# Residue replacements in a minibinder against a BolA-like protein

The target was a BolA-like protein from Pseudomonadota.

Target sequence: MSHTPTLERISQALEPIFPIELRFTDYTRPEAGRAPAAGSLYHLFVISRRFEGLPKIDRHRIVYEYLKPFIGHGIHNINMTLLAPSESRH

Starting binder sequence: MKKLTLFFYYDEKKGEPRFTIDSDLDPDIVHKIHNKIVKFIEEKGLKEDDVKEIKKYLKSLGYEAEFFKL

The predicted pose of the binder on its target:
């Protein structure tokens, strides 16, 4: 049972951290042969006050717990940029 | 030398390790690095959590990598 992850579904899953900014981009390249070798590749960009004062490992642990239902069910590979508002100026 | 942070997690459904890259680089660049790592792992018959070999490979490309397990 696999669902294509959409911005709406990712946004809903991450509501508990109240993202100030959230972008979810598909970098899967069907034309270029088999990149990535294990299926889909996404990039997640999040700005959240929840990340303020946290090292990257803790930020990734938080996000991983909310995205767990998608891992292996439409998300195979994902890269992330997780910022506190103090680390962004837009 | 540009820095990367790799976070390893376990895809319990497939029984496989996976990794996530976090860096300040442009996402277009990051996804190309991700694909290069995947190809390197496949070519060498490695697992995605083979930190020593992956770090060595990334260093040859000009990246200094840190590794954390989720």
């Amino acid at each position: 049972m696999s669902h294509t992850p959409t911005l709406e579904r990712i946004s809903q899953a991450l509501e508990p951290i109240f993202p100030i900014e959230l972008r979810f981009t598909d970098y899967t390249r069907p034309e270029a042969g088999r990149a990535p070798a294990a299926g889909s590749l996404y990039h997640l960009f999040v700005i959240s006050r929840r990340f303020e004062g946290l090292p990257k490992i803790d930020r990734h642990r938080i996000v991983y717990e909310y995205l767990k239902p998608f891992i292996g069910h439409g998300i195979h590979n994902i890269n992330m940029t997780l910022l506190a508002p103090s680390e962004s100026r837009h | 030398m540009k820095k990367l942070t790799l976070f390893f997690y376990y895809d319990e459904k497939k029984g496989e390790p996976r990794f996530t890259i976090d860096s300040d680089l442009d996402p277009d660049i990051v996804h190309k690095i991700h694909n290069k790592i995947v190809k390197f792992i496949e070519e060498k018959g490695l697992k995605e959590d083979d930190v020593k070999e992956i770090k060595k490979y990334l260093k040859s490309l000009g990246y200094e990598a840190e590794f954390f397990k989720l």

All structures and binding effects were computed rather than measured, and may be mistaken.

Step 1. The starting design served as the reference for T20N, in the binder's second strand. Thr20 hydrogen-bonded to the backbone of target Ile78 and lay against Asn79 and Met80. The predicted hold on the target was neither tighter nor looser. Asn20 traded those contacts for packing against Ile78, and the replacement was not kept.

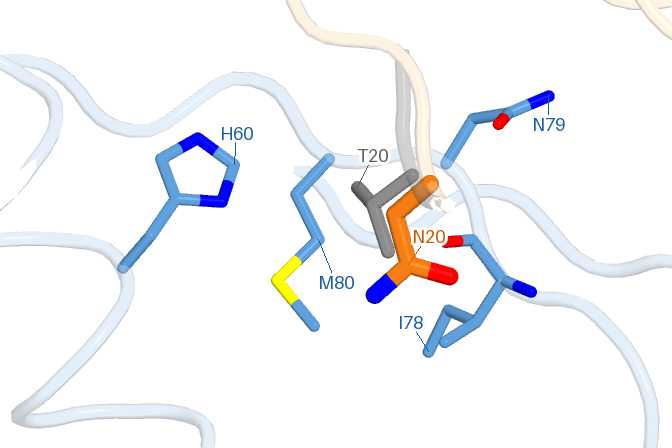
T20N beside target His60, Ile78, Asn79 and Met80, with the old side chain gray, the new one orange and target residues blue. Only one of the repeated predictions is pictured each time, with dashes for its possible hydrogen bonds; some don't hold up in repeat predictions, and the text doesn't count them.

Step 2. N35H replaced the binder's Asn35, a first-helix residue that grazed target Leu41. It was predicted to be neutral for binding. His35 rested more fully on Leu41, apparently too small a gain to matter, and the reference stood.

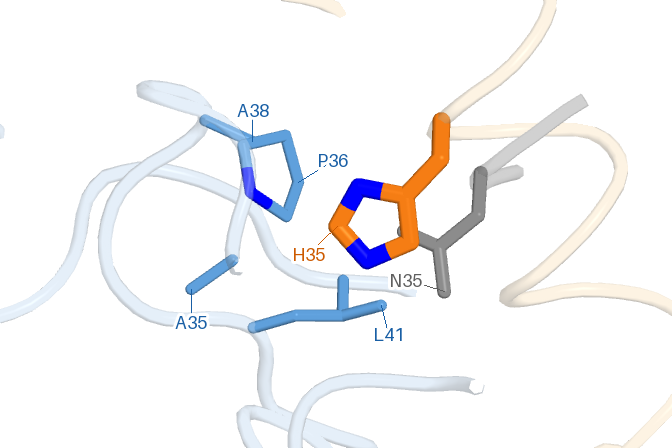
N35H with target Ala35, Pro36, Ala38 and Leu41.

Step 3. L70F changed the binder's last residue, which lay against target His60, Arg61 and Tyr64. Modelled binding was unchanged. Phe70 also reached Ile57, but binder Lys69 lost its backbone hydrogen bond to Arg61, possibly offsetting the gain. Leu70 stayed.

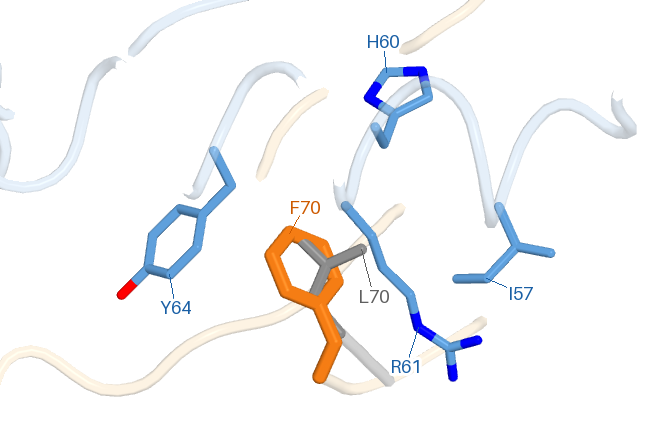
L70F with target Ile57, His60, Arg61 and Tyr64.

Step 4. F19V shortened a second-strand binder residue that only brushed target Ile78. The computed hold stayed about the same. Val19 was equally peripheral, suggesting that the ring added little to the interface. The reference was retained.

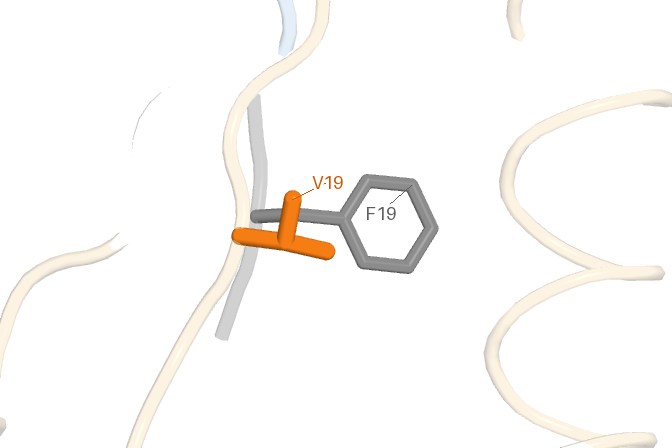
F19V, with no target residue near enough to be drawn.

Step 5. H31V altered the binder's first helix, where His31 sat against target Tyr27 and Leu41. The replacement was predicted to be neutral and was set aside. Val31 kept both contacts and added Pro30, perhaps balanced by the packing lost at binder Thr20 and Val38.

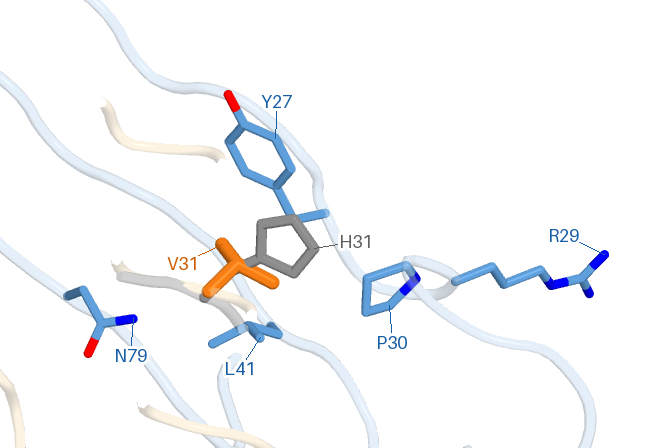
H31V with target Tyr27, Arg29, Pro30, Leu41 and Asn79.

Step 6. H31N replaced the same histidine, next to target Tyr27 and Leu41, with an amide. Predicted binding was unchanged. Asn31 kept those neighbours and hydrogen-bonded to target Asn79, while binder Thr20 and Val38 again lost packing. The position appeared tolerant, and His31 remained.

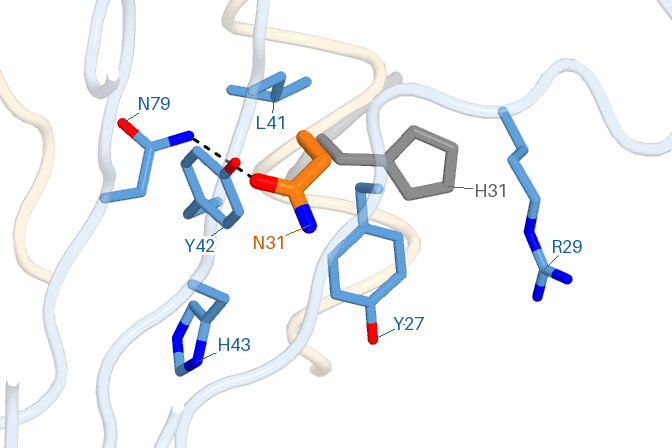
H31N with target residues including Tyr27, Leu41 and Asn79.

Step 7. F7Y added a hydroxyl to the binder's first-strand Phe7, which covered target Lys56, Ile57 and His60. The modelled hold neither tightened nor loosened. Tyr7 covered the same helical patch, so the shared ring probably did the work. Phe7 was retained.

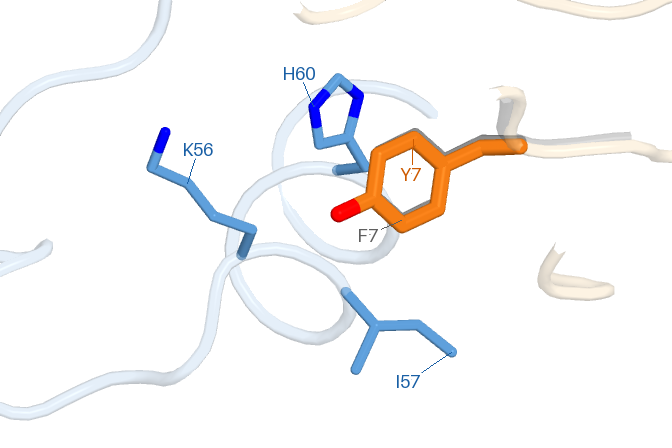
F7Y with target Lys56, Ile57 and His60.

Step 8. Y10W enlarged a first-strand binder residue whose backbone hydrogen-bonded to target Tyr64. It was computed to be neutral for binding and was not adopted. Trp10 made the same bond, as might be expected of a main-chain contact.

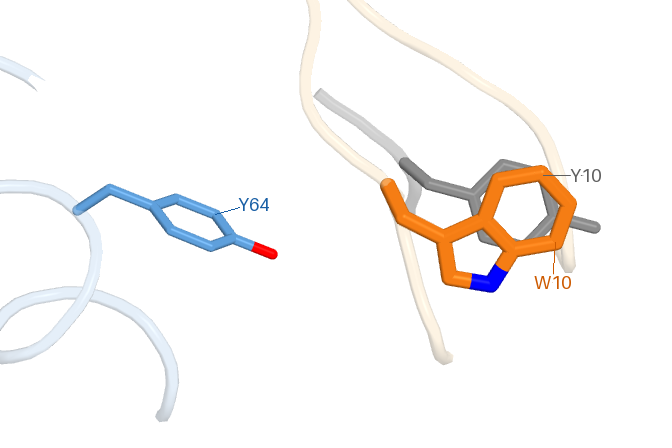
Y10W with target Tyr64.

Step 9. I21R put a charge in the binder's second strand. Ile21 lay against target Asn79, hydrogen-bonded to it through its own backbone, and paired with the backbone of Met80. Predicted binding was reduced, and Ile21 stayed. Arg21 paired with both Ile78 and Met80, but binder Asp22 and His34 lost their hydrogen bonds to target His60 and Asn79, respectively. The long, charged side chain may have unsettled its surroundings.

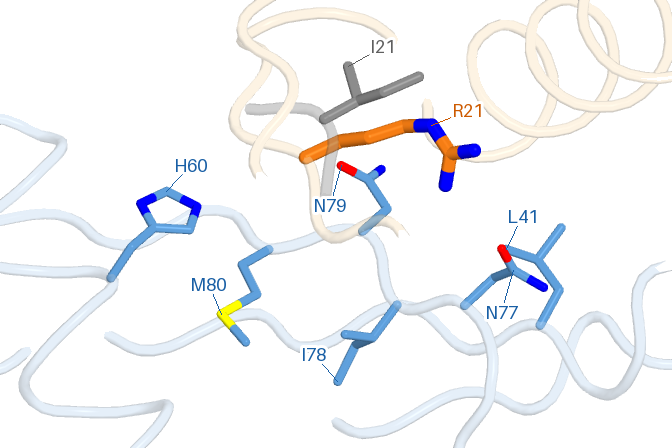
I21R with target Leu41, His60, Asn77, Ile78, Asn79 and Met80.

Step 10. T20S removed a methyl group from binder Thr20, which bonded to the backbone of target Ile78 and touched Asn79 and Met80. The predicted hold became tighter, and this design became the reference. Ser20 kept the hydrogen bond without the packing, and binder Arg18 gained a hydrogen bond to target His76. A smaller side chain may have let the strands settle together more comfortably.

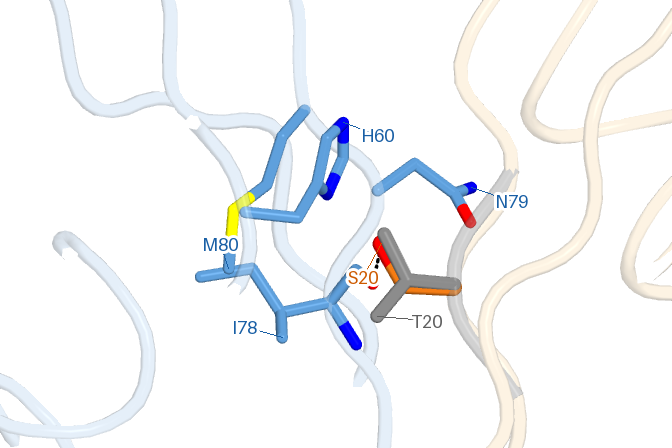
T20S with target His60, Ile78, Asn79 and Met80.

Step 11. V30H replaced the binder's Val30, a first-helix residue resting on target Asn79. It was predicted to be unfavorable for binding and was dropped. His30 contacted target His43 instead, suggesting that the larger, more polar ring fitted poorly into the space valine had filled.

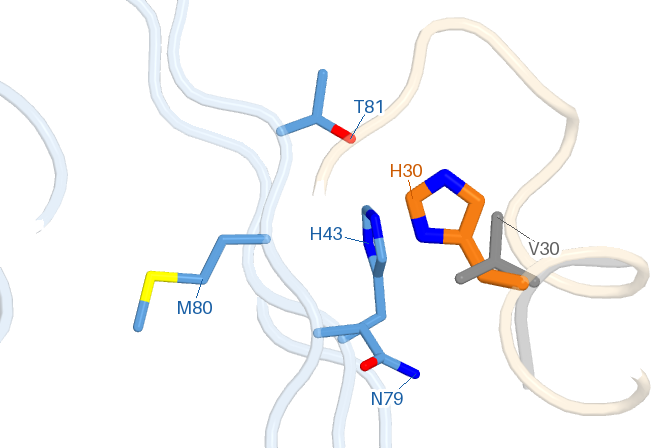
V30H with target His43, Asn79, Met80 and Thr81.

Step 12. S20Y placed an aromatic ring where binder Ser20 hydrogen-bonded to the backbone of target Ile78. Modelled binding was reduced, so Ser20 remained. Tyr20 hydrogen-bonded to target His60 and lay against His60, Ile78 and Met80, but gave up the backbone bond, and polar contacts elsewhere rearranged. Together with the serine, threonine and asparagine results, this suggested limited room here.

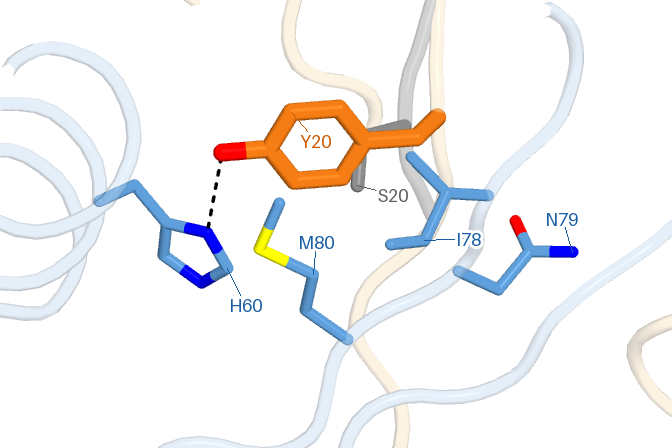
S20Y with target His60, Ile78, Asn79 and Met80.

Step 13. F68Y added a hydroxyl to the binder's third-strand Phe68, which leaned on target Ile57. The expected hold was neither tighter nor looser. Tyr68 made the same contact, and its hydroxyl found no target partner. Phe68 stayed.

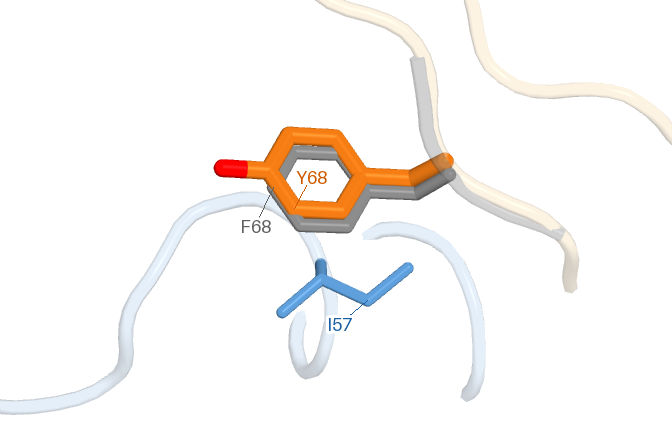
F68Y with target Ile57.

Step 14. P27E introduced an acid early in the binder's first helix, where Pro27 touched target Tyr27 and His43. It was predicted to be favorable and joined T20S in the reference. Glu27 kept that packing, formed a salt bridge with target Arg23 and hydrogen-bonded to target Tyr27, while binder Val30 gained contact with His43. The carboxylate probably helped by engaging polar groups that proline could not.

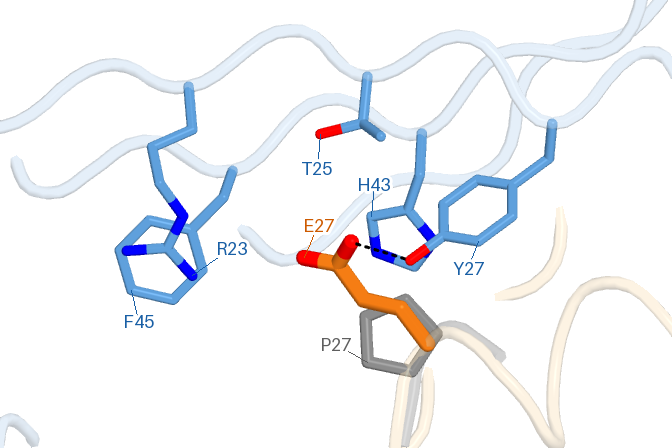
P27E with target Arg23, Thr25, Tyr27, His43 and Phe45.

Step 15. I21S put a small polar residue in place of binder Ile21, which contacted target Asn79 and paired with the Met80 backbone. Predicted binding was greatly reduced, and the reference stood. Ser21 kept the pairing and hydrogen-bonded to Asn79 but no longer packed against it. Binder Ser20 lost its bond to target Ile78, and binder Lys13 and Val30 also lost contacts. Since arginine had fared poorly too, isoleucine's hydrophobic bulk probably supported this strand.

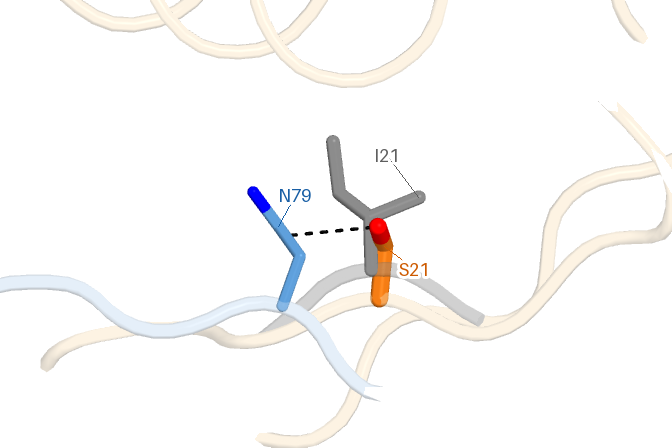
I21S with target Asn79.

Step 16. Y10F removed the hydroxyl from binder Tyr10, which only skimmed target Tyr64 and Ile71 in this reference. The computed hold was about the same, and Tyr10 stayed. Phe10 touched those residues just as lightly, consistent with the tolerance seen for tryptophan.

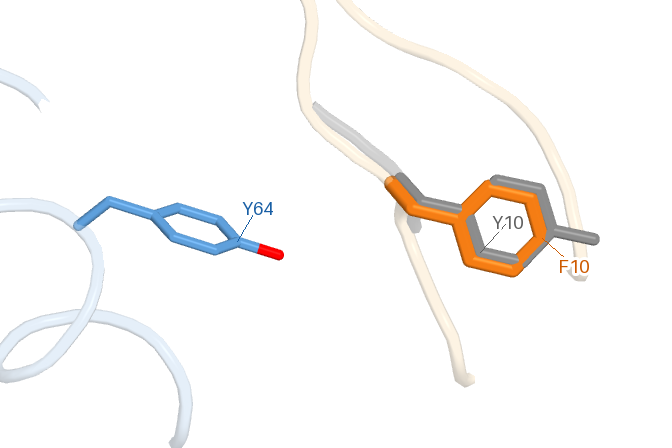
Y10F with target Tyr64.

Step 17. K14N removed a positive charge from a binder loop, where Lys14 made glancing contact with target His76. It was predicted to be favorable for binding and entered the reference. Asn14 merely brushed target Gly72 and His76, so the contacts did not explain the gain.

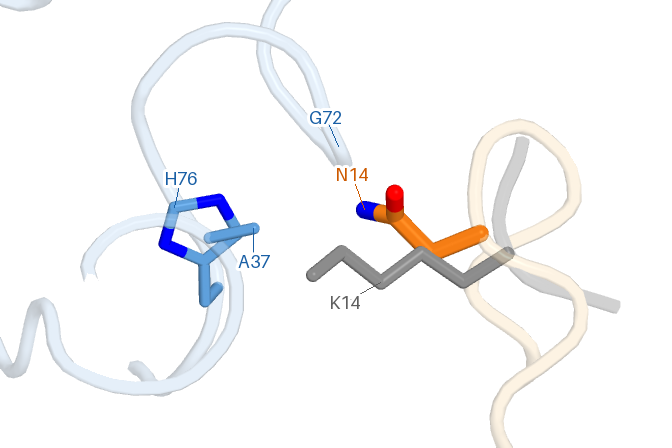
K14N with target Ala37, Gly72 and His76.

Step 18. N35Y placed a large ring at binder Asn35, which scarcely reached target Leu41. Modelled binding improved, and the replacement was carried forward. Tyr35 lay against target Arg29 and Leu41 and hydrogen-bonded to the Arg29 backbone. Binder Arg18 gained a bond to the backbone of target Ala37, while binder Tyr10 lost its backbone bond to Tyr64. Histidine had reached Leu41 without benefit in an earlier reference, so the extension to Arg29 was the likelier cause.

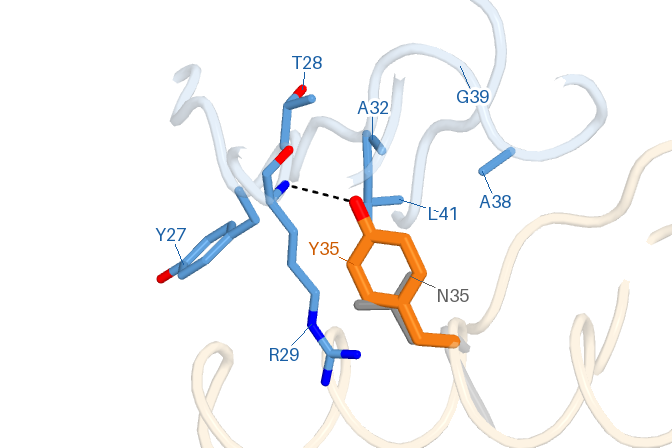
N35Y with target residues including Tyr27, Arg29 and Leu41.

Step 19. K69R exchanged basic residues in the binder's third strand, where the Lys69 backbone hydrogen-bonded to target Arg61. The predicted hold was neither tighter nor looser. Arg69 preserved that bond, which presumably depended little on the side chain, and Lys69 was retained.

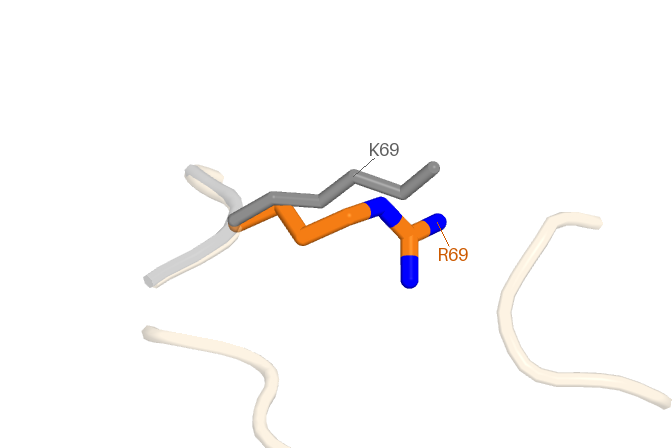
K69R, with no target residue near enough to be drawn.

The best design combined K14N, T20S, P27E and N35Y. It was predicted to bind far better than the starting design, and its interface was modelled with confidence.

Final binder sequence: MKKLTLFFYYDEKNGEPRFSIDSDLDEDIVHKIHYKIVKFIEEKGLKEDDVKEIKKYLKSLGYEAEFFKL

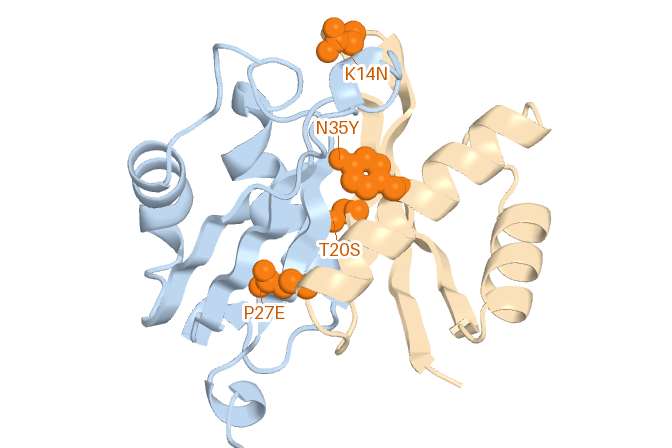
The final complex, with the target pale blue, the binder pale orange and the side chains that differ from the start as orange spheres.

The predictions favored a binder strand running alongside target Ile78 to Met80, with a small hydroxyl-bearing residue at binder position 20 and hydrophobic isoleucine at 21. In the binder's helix, they favored an acid at 27 facing target Arg23 and Tyr27, compact valine at 30, and a tyrosine at 35 long enough to reach target Arg29. Asparagine was preferred to lysine at binder position 14, for no evident structural reason.

Binder Phe7, Tyr9, Phe68 and Leu70 supplied aromatic or aliphatic packing along the target helix from Lys56 to Tyr64. Binder Arg18, Asp22 and His34 made polar contacts with target His76, Lys56 and Asn79, respectively, although they were never varied. The replacements tried at binder positions 7, 10, 19, 31 and 68 to 70 made little predicted difference, even when they added contacts. The predictions argued against a bulky ring at 20, histidine at 30, and charged or small polar residues at 21, serine above all.